Engineer: What surface does this antibody Fv cover on its target, a bacterial Roadblock/LAMTOR2 domain-containing protein?

Target: MMVERLRELQASSPDIEASAIVSVDGLTIASALPQGVEEDRVSAMSAAMLSLGERIANELGRGSLDQVYIKGEKGYVVLMSVGEEAVLTALAREQAKLGLLFLDMRRAAEDLTKMI

Starting Fv: VH: EVKLLESGGGLVKPGGSLKLSCTASGIKLEFFLTSWVRQIPEKRLEWVASIQNNGKIYYPDSVAGRFTISRDNVRNILYLQMSSLRSEDTALYYCARGRRLSYWGQGTLVTVSS VL: DIVMTQAAFSNPVTLGTSASISCRSTKSVKIDDLNNGFYWYLQKPGQSPQLLIYQITNRYSGVPNRFSSSGSGTDFTLRISRVEAEDVGVYYCAQQEGHQYTFGGGTKLEIK

This is the structural model for those sequences.
């Protein structure tokens, strides 16, 4: 199940506070979000950021979008493509080690691609 | 091994009804926009119905009130119930998955003729 | 209502040379709007349509880089460098606005 895979990601990567898989249409496919995090807002923002990231990567000759990473004062938001029409979004704490975070998310994205 | 397979087409008289099915394997329909697109003789493509993963449904004016799209997520099947059929509904009907219409079936032919 | 216009036939091209296919819309396409899209599809003889380009310029997975697309506003062009025999077919542009799709009439690629 996709929700179980998201929980597995968060268990194996404790710096990940929340995760979701979202369609490029901005609708949630599955999520593991804490209370106080609005699913619909995460989904809409994820789709919008993926769309802009794809455009930027293409226009500047960077090829297909692989990932988007946003660093704020209190942590990270990371987006990775799941197949052609979905995105994996994770919220991570500021102390997250980016190399491990990206690796764990990529493995999850590969598994989730098989489920859609 | 992704496959969309339409069925249920045939010959029907004007005013008649027909139900099309699209069975998906290797991909899931429930998480994405899924659509019916028809190809009218002489190669014109026309969108005729979509259903979102949240259940919202959309039709163009040309078929509104006559066609009903539905989806069985457990069986992974998309349906198009057509009623009050007209000769201009004669076409090859494709199902497609995704906002970008990334996956297409091979189509099922509907002929509406006296 | 949106109308997408394409010539029914391309100018014939020799294998290995470039081809261009034009599409014009009666309504401007917004490139940064999540609710809008612009697509190119190829329908090879006897096959269903296949996606080539989305969001005006993005090649779909598996589409060779000899396919490129440009345009803005109402005018769009698909270019095929080094045309191959497998490129024969009908090319459709399409505009998505909100939840509606409108297709062009299709352009048949002709090879000399």
């Amino acid at each position: 199940m996709m929700v179980e895979r998201l929980r597995e990601l968060q268990a194996s990567s404790p710096d990940i506070e929340a995760s979701a898989i979202v369609s490029v249409d901005g609708l949630t496919i599955a999520s593991a979000l804490p209370q106080g995090v609005e699913e619909d807002r995460v989904s809409a923002m994820s789709a919008a950021m993926l769309s802009l990231g794809e455009r930027i990567a293409n226009e500047l000759g960077r090829g297909s979008l692989d990932q988007v990473y946003i660093k704020g004062e209190k942590g990270y938001v990371v987006l990775m493509s799941v197949g052609e029409e979905a995105v994996l979004t994770a919220l991570a704490r500021e102390q997250a080690k980016l190399g491990l975070l990206f690796l764990d998310m990529r493995r999850a994205a590969e598994d989730l691609t098989k489920m859609i | 091994e992704v496959k969309l397979l339409e069925s249920g087409g045939g010959l029907v008289k004007p005013g008649g009804s027909l139900k099309l099915s699209c069975t998906a394997s290797g991909i899931k329909l429930e998480f994405f926009l899924t659509s019916w697109v028809r190809q009218i003789p002489e190669k014109r493509l026309e969108w005729v119905a979509s259903i979102q993963n949240n259940g919202k449904i959309y039709y163009p004016d040309s078929v509104a009130g006559r066609f009903t799209i539905s989806r069985d997520n457990v069986r992974n099947i998309l349906y198009l119930q057509m009623s009050s059929l007209r000769s201009e509904d004669t076409a090859l009907y494709y199902c497609a998955r995704g906002r970008r219409l990334s996956y297409w079936g091979q189509g099922t032919l509907v002929t509406v003729s006296s | 209502d949106i109308v997408m216009t394409q010539a029914a036939f391309s100018n014939p091209v020799t294998l290995g040379t470039s081809a261009s296919i034009s599409c014009r819309s009666t309504k401007s396409v917004k490139i940064d709007d999540l609710n809008n899209g612009f697509y190119w599809y190829l329908q090879k003889p006897g096959q269903s349509p296949q996606l080539l380009i989305y969001q005006i310029t993005n090649r779909y997975s598996g589409v060779p880089n000899r396919f490129s697309s440009s345009g803005s506003g109402t005018d769009f062009t698909l270019r095929i460098s080094r045309v191959e025999a497998e490129d024969v077919g009908v090319y459709y542009c399409a505009q998505q606005e909100g939840h509606q799709y409108t297709f062009g009439g299709g352009t048949k690629l002709e090879i000399k």

Analyst: The heavy chain covers the stretch from Asp25 to Ile29, the acidic Glu84 and Glu85, and the terminal Ile116. The light chain mostly follows a helix, from Ala47 to Asn58. Binder residues carry H: or L:, target residues have no prefix, and numbering is sequential along each chain. All structures and binding outcomes here are computed, not measured.

Engineer: What comes of H:Phe32 to Leu with H:Tyr58 to Phe?

Analyst: The pair is predicted to strengthen binding and becomes the current lead. In CDR-H1, leucine stays against Glu85 and trades Ile116 for Ser23. H:Ile27 now meets Ile116 and H:Arg99 reaches Val24, though H:Arg97 loses its salt bridge to Glu85. The smaller side chain may let the loops resettle. H:Phe58 makes no lasting contact, but its contribution is not isolated.

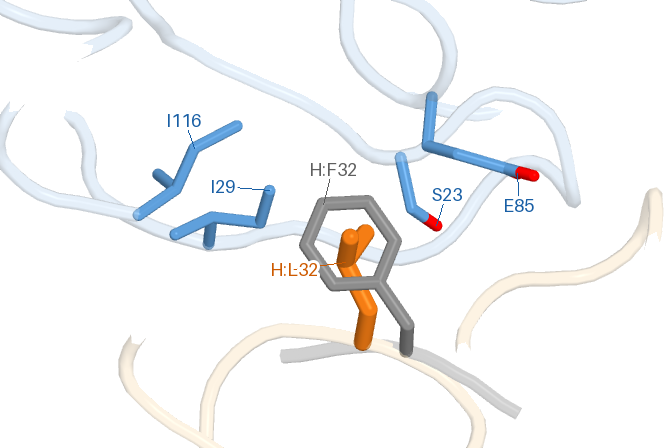
H:Phe32 to Leu near Ser23, Glu85 and Ile116, with the old side chain gray, the new orange and target residues blue. Dashes in these pictures mark polar contacts in a single prediction; the text goes by what most predictions agree on, which may be fewer bonds.

Engineer: And H:Leu32 back to Phe, with H:Arg97 to Thr?

Analyst: This variant is predicted to weaken binding greatly. In CDR-H3, threonine loses arginine's hydrogen bond to the Ile116 backbone. Phenylalanine returns to Ile116, and the new H:Ile27 and H:Arg99 contacts vanish. Either mutation could be responsible.

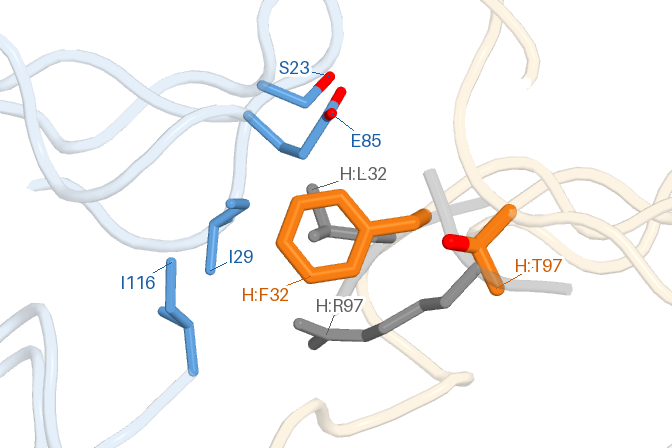
H:Leu32 to Phe and H:Arg97 to Thr near Ser23, Glu85 and Ile116.

Engineer: What about H:Gly98 to Arg?

Analyst: It is predicted to weaken binding. Where glycine grazes Glu85, arginine forms a salt bridge and also reaches Val24 and Glu84. However, the pose shifts, and H:Lys28 and H:Arg97 lose their hydrogen bonds to Ile116. Making room for the side chain apparently costs more than it gains.

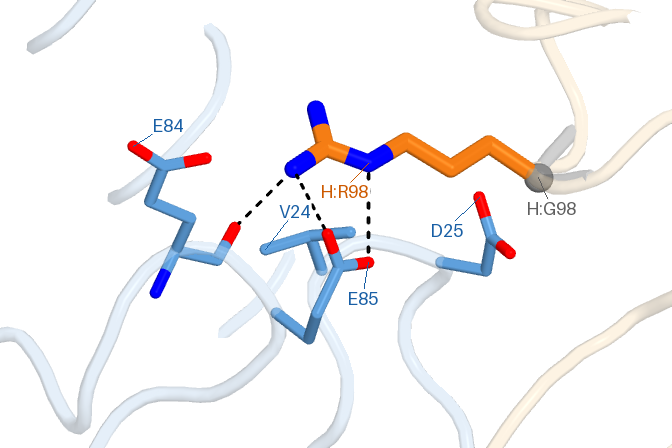
H:Gly98 to Arg near Val24, Glu84 and Glu85, with the old binder laid onto the new pose.

Engineer: H:Leu32 to Glu with L:Thr57 to Tyr?

Analyst: Together they are predicted to weaken binding sharply, leaving no reliable pose. In the current lead, leucine touches Glu85 and the CDR-L2 threonine hydrogen-bonds to Asn58. Charge repulsion or tyrosine's bulk might interfere.

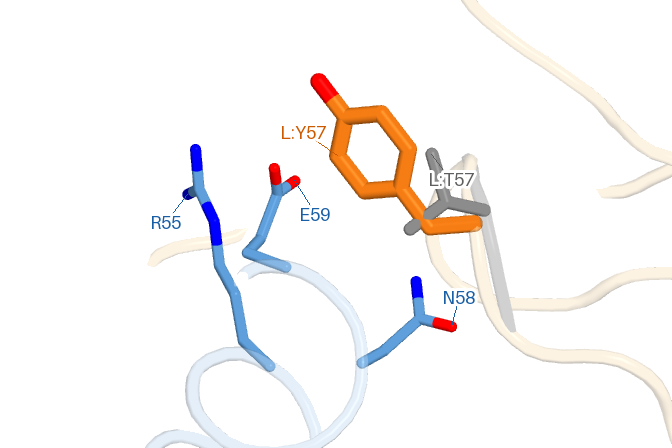
L:Thr57 to Tyr near Arg55, Asn58 and Glu59, with the variant laid onto the earlier pose.

Engineer: How does H:Arg97 to Val fare alone?

Analyst: Predicted binding weakens greatly, and the binder's placement becomes uncertain. Valine's side chain cannot hydrogen-bond to Ile116 and brings no positive charge to this acidic area. Whatever the mechanism, the arginine itself appears important.

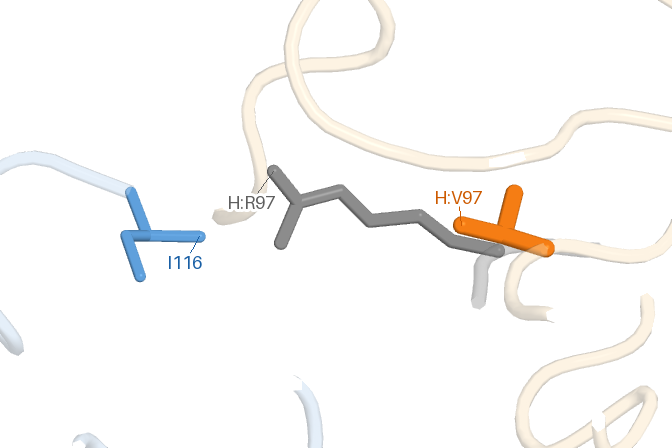
H:Arg97 to Val beside Ile116.

Engineer: What does H:Gln52 to Phe do?

Analyst: It leaves predicted binding about the same. The ring keeps this CDR-H2 position against Leu27 and adds Asp25, perhaps a poor partner for a nonpolar group.

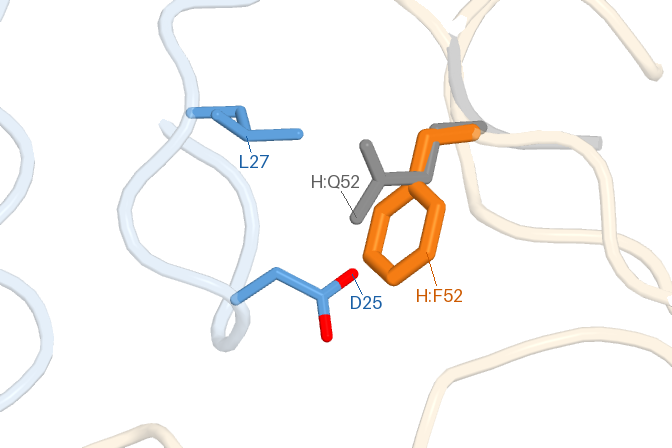
H:Gln52 to Phe beside Asp25 and Leu27.

Engineer: And H:Arg97 to Asn with H:Ser102 to Arg?

Analyst: That combination is predicted to weaken binding severely. H:Arg102 replaces serine's hydrogen bond to Glu85 with a salt bridge, but asparagine makes no stable contact, and H:Ile27 and H:Lys28 also let go of Ile116. A positive charge elsewhere in the loop does not seem to replace H:Arg97.

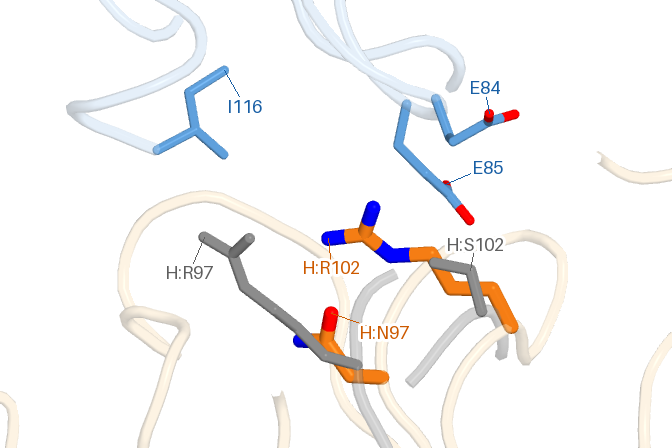
H:Ser102 to Arg and H:Arg97 to Asn near Glu84, Glu85 and Ile116.

Engineer: H:Phe31 to Asp?

Analyst: Little change in binding is predicted. Phenylalanine lies against Met2, Ile29 and Ile116, while aspartate keeps only Ile29. New contacts from H:Leu32, H:Ser102 and L:Asn58 may compensate. H:Lys28 and H:Arg97 lose their hydrogen bonds to Ile116 here too, so that bond alone probably does not explain the arginine's value.

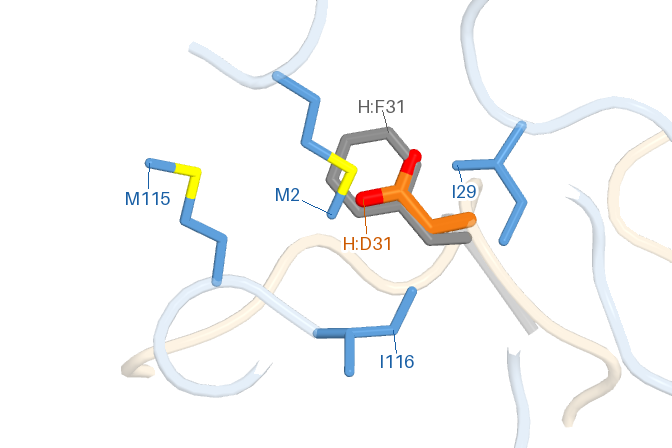
H:Phe31 to Asp near Met2, Ile29 and Ile116.

Engineer: What about H:Asn53 to Asp with L:Thr57 to Val?

Analyst: They are predicted to weaken binding greatly, with no dependable pose. Asparagine rests on Leu27 and hydrogen-bonds to the Thr28 backbone, while threonine bonds to Asn58. Both replacements keep a similar shape but remove a hydrogen-bond donor, a plausible cause at either site.

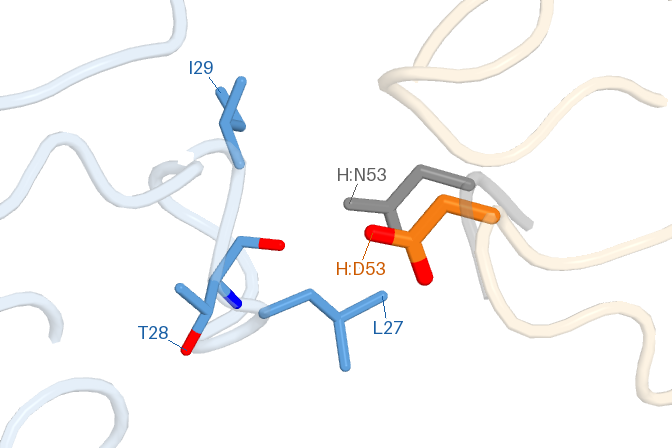
H:Asn53 to Asp near Leu27, Thr28 and Ile29.

Engineer: H:Leu33 to Tyr with L:Tyr54 to Trp?

Analyst: Binding is again predicted to weaken sharply, and the pose is unresolved. Leucine only brushes Asp25, whereas the framework tyrosine sits against Glu54 and hydrogen-bonds to it. Added bulk at either position, or the lost hydroxyl, could matter.

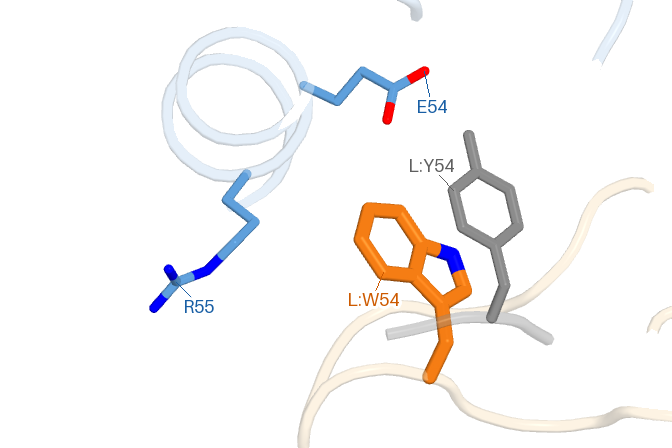
L:Tyr54 to Trp beside Glu54 and Arg55.

Engineer: How about L:Leu34 to Met with L:Thr57 to Pro?

Analyst: Predicted binding holds roughly level. Methionine extends the CDR-L1 contact from Ala47 to Ala48. Proline gives up the Asn58 hydrogen bond but lies against Asn58 and Glu59, so that bond looks dispensable in this pairing.

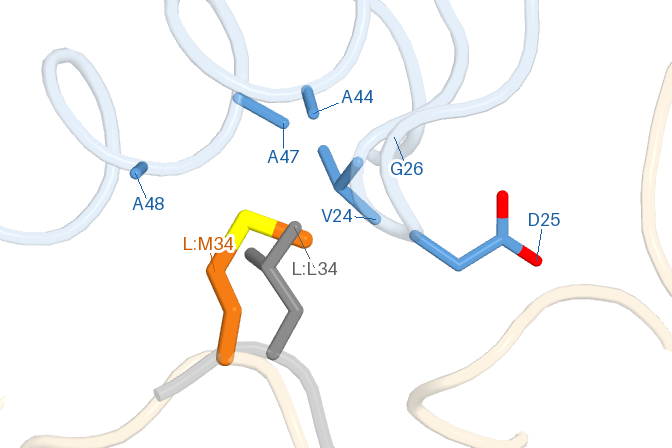
L:Leu34 to Met near Asp25, Ala47 and Ala48.

Engineer: H:Asn54 to Ser with L:Ser61 to Ala?

Analyst: This variant is predicted to weaken binding. Before and after, the positions only skim Leu27 and Glu84, respectively. Elsewhere, L:Ile31 leaves Arg55 and L:Asn58 gains a hydrogen bond to the target's Asn58. These contacts offer no clear explanation.

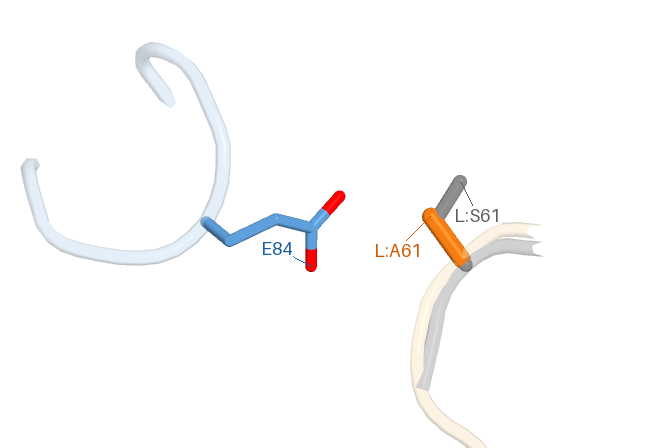
L:Ser61 to Ala beside Glu84.

Engineer: And H:Arg99 to Phe with L:Tyr60 to Phe?

Analyst: These mutations are predicted to strengthen binding, and both enter the current lead. H:Phe99 loses arginine's hydrogen bond to Val24 but still covers Val24 and Asp25 and keeps its backbone bond to Glu85. L:Phe60 stays on Glu84, and H:Gln52 gains a hydrogen bond to Asp25. An aromatic ring may suit the nonpolar Val24, though neither mutation is tested alone.

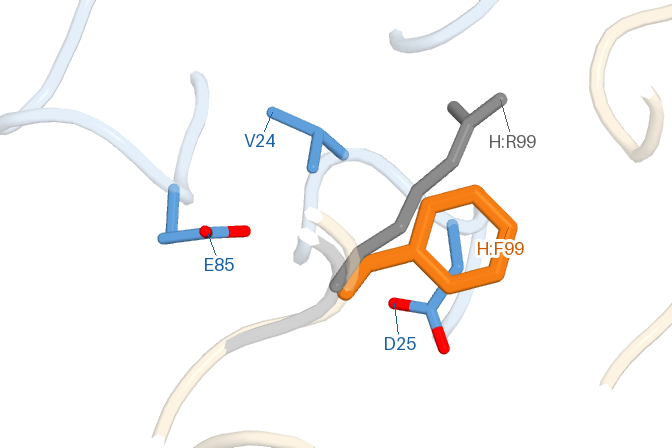
H:Arg99 to Phe near Val24, Asp25 and Glu85.

Engineer: What does L:Ile31 to Ala do?

Analyst: Modelled binding is essentially unchanged. Isoleucine only grazes Arg55, and alanine hydrogen-bonds to it through the backbone, which needs no large side chain.

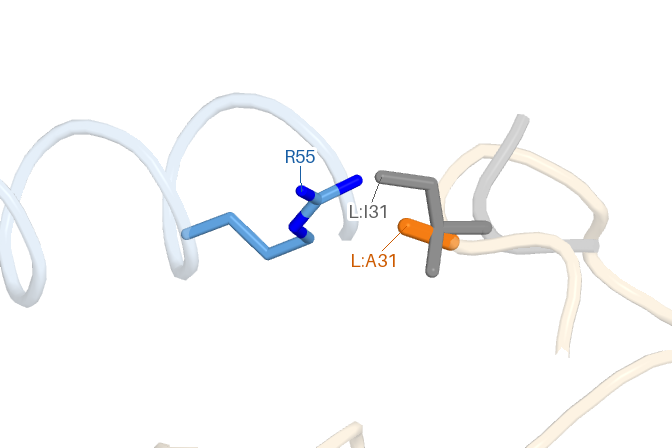
L:Ile31 to Ala beside Arg55.

Engineer: H:Lys28 to Ile with H:Ser102 to Thr?

Analyst: The pair is predicted to weaken binding. Both positions keep their hydrogen bonds, to Ile116 and Glu85 respectively, but H:Ile27 leaves Ile116 and L:Ser61 loses a hydrogen bond to Glu84. Branching close to the backbone may disturb neighbouring residues.

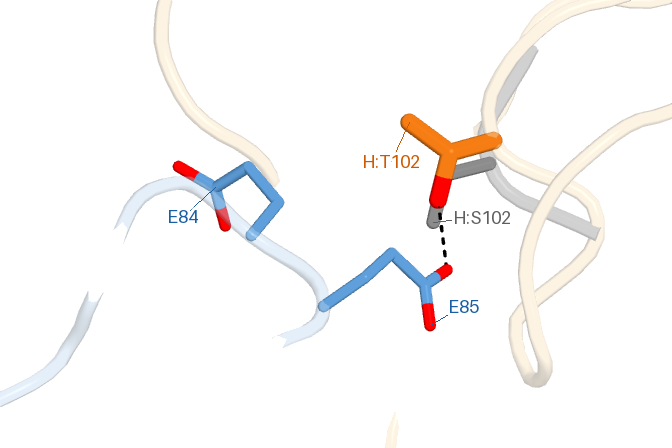
H:Ser102 to Thr beside Glu84 and Glu85.

Engineer: And L:Ile31 to Thr?

Analyst: No appreciable change in binding is expected. Threonine sits more fully against Arg55 than isoleucine does, but this position seems tolerant, as alanine also suggests.

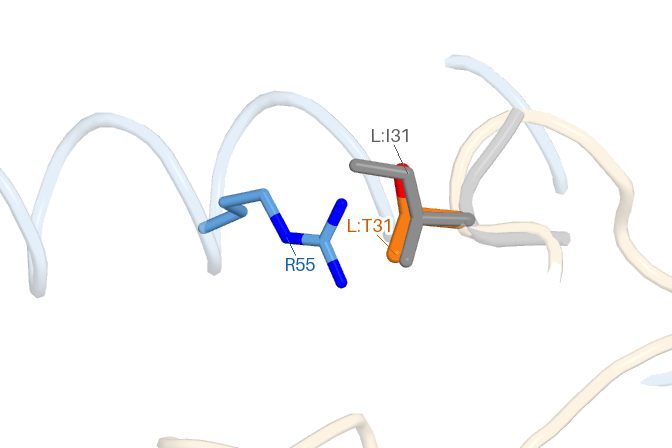
L:Ile31 to Thr beside Arg55.

Engineer: What about L:Asn36 to Ala?

Analyst: It is predicted to strengthen binding and joins the current lead. Asparagine has no persistent contact, and alanine merely brushes Arg55. Nearby, L:Asp33 now meets Ala48, while L:Leu34 reaches Asp25 and makes a backbone hydrogen bond to Ser51. The smaller residue probably lets CDR-L1 settle against the helix.

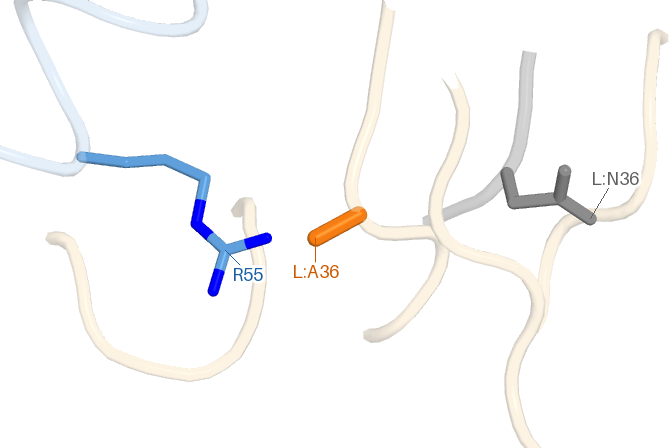
L:Asn36 to Ala near Arg55, with the old binder laid onto the new pose.

Engineer: Which design comes out best overall?

Analyst: The one combining H:Leu32, H:Phe58, H:Phe99, L:Phe60 and L:Ala36. It is predicted to bind far more strongly than the start, with a confidently modelled interface.

Final Fv: VH: EVKLLESGGGLVKPGGSLKLSCTASGIKLEFLLTSWVRQIPEKRLEWVASIQNNGKIFYPDSVAGRFTISRDNVRNILYLQMSSLRSEDTALYYCARGFRLSYWGQGTLVTVSS VL: DIVMTQAAFSNPVTLGTSASISCRSTKSVKIDDLNAGFYWYLQKPGQSPQLLIYQITNRFSGVPNRFSSSGSGTDFTLRISRVEAEDVGVYYCAQQEGHQYTFGGGTKLEIK

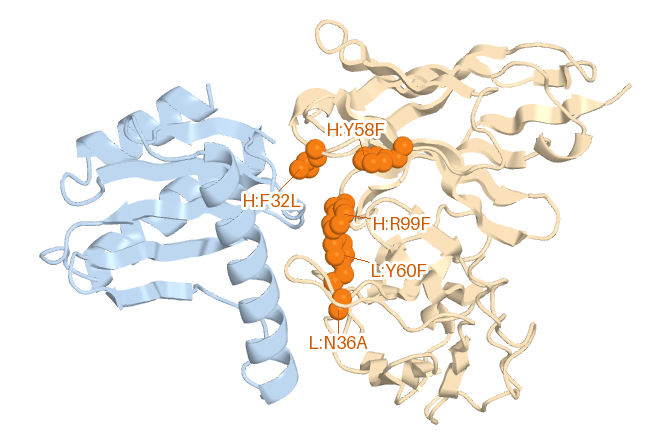
The final complex, with the target pale blue, the binder pale orange and side chains that differ from the start as orange spheres.

Engineer: So what does this target want from a binder?

Analyst: The predictions favor arginine at H:97 near Ile116, glycine at H:98 and a small residue at L:36. They also favor leucine at H:32 and phenylalanine at H:99 and L:60, although that evidence comes from paired mutations. In the modelled interface, H:Arg100 and L:Tyr54 hold Glu54, H:Ser102 bonds to Glu85, CDR-H2 covers Leu27, and nonpolar L:Leu34 rests on the helix alanines. Positions H:31, H:52 and L:31 tolerate the substitutions tried.

The predictions argue against replacing H:Arg97 or crowding H:98. More tentatively, they discourage acids at H:32 or H:53 and extra bulk at H:33 or L:54. A new salt bridge to Glu85 is not enough if the surrounding loops lose their fit.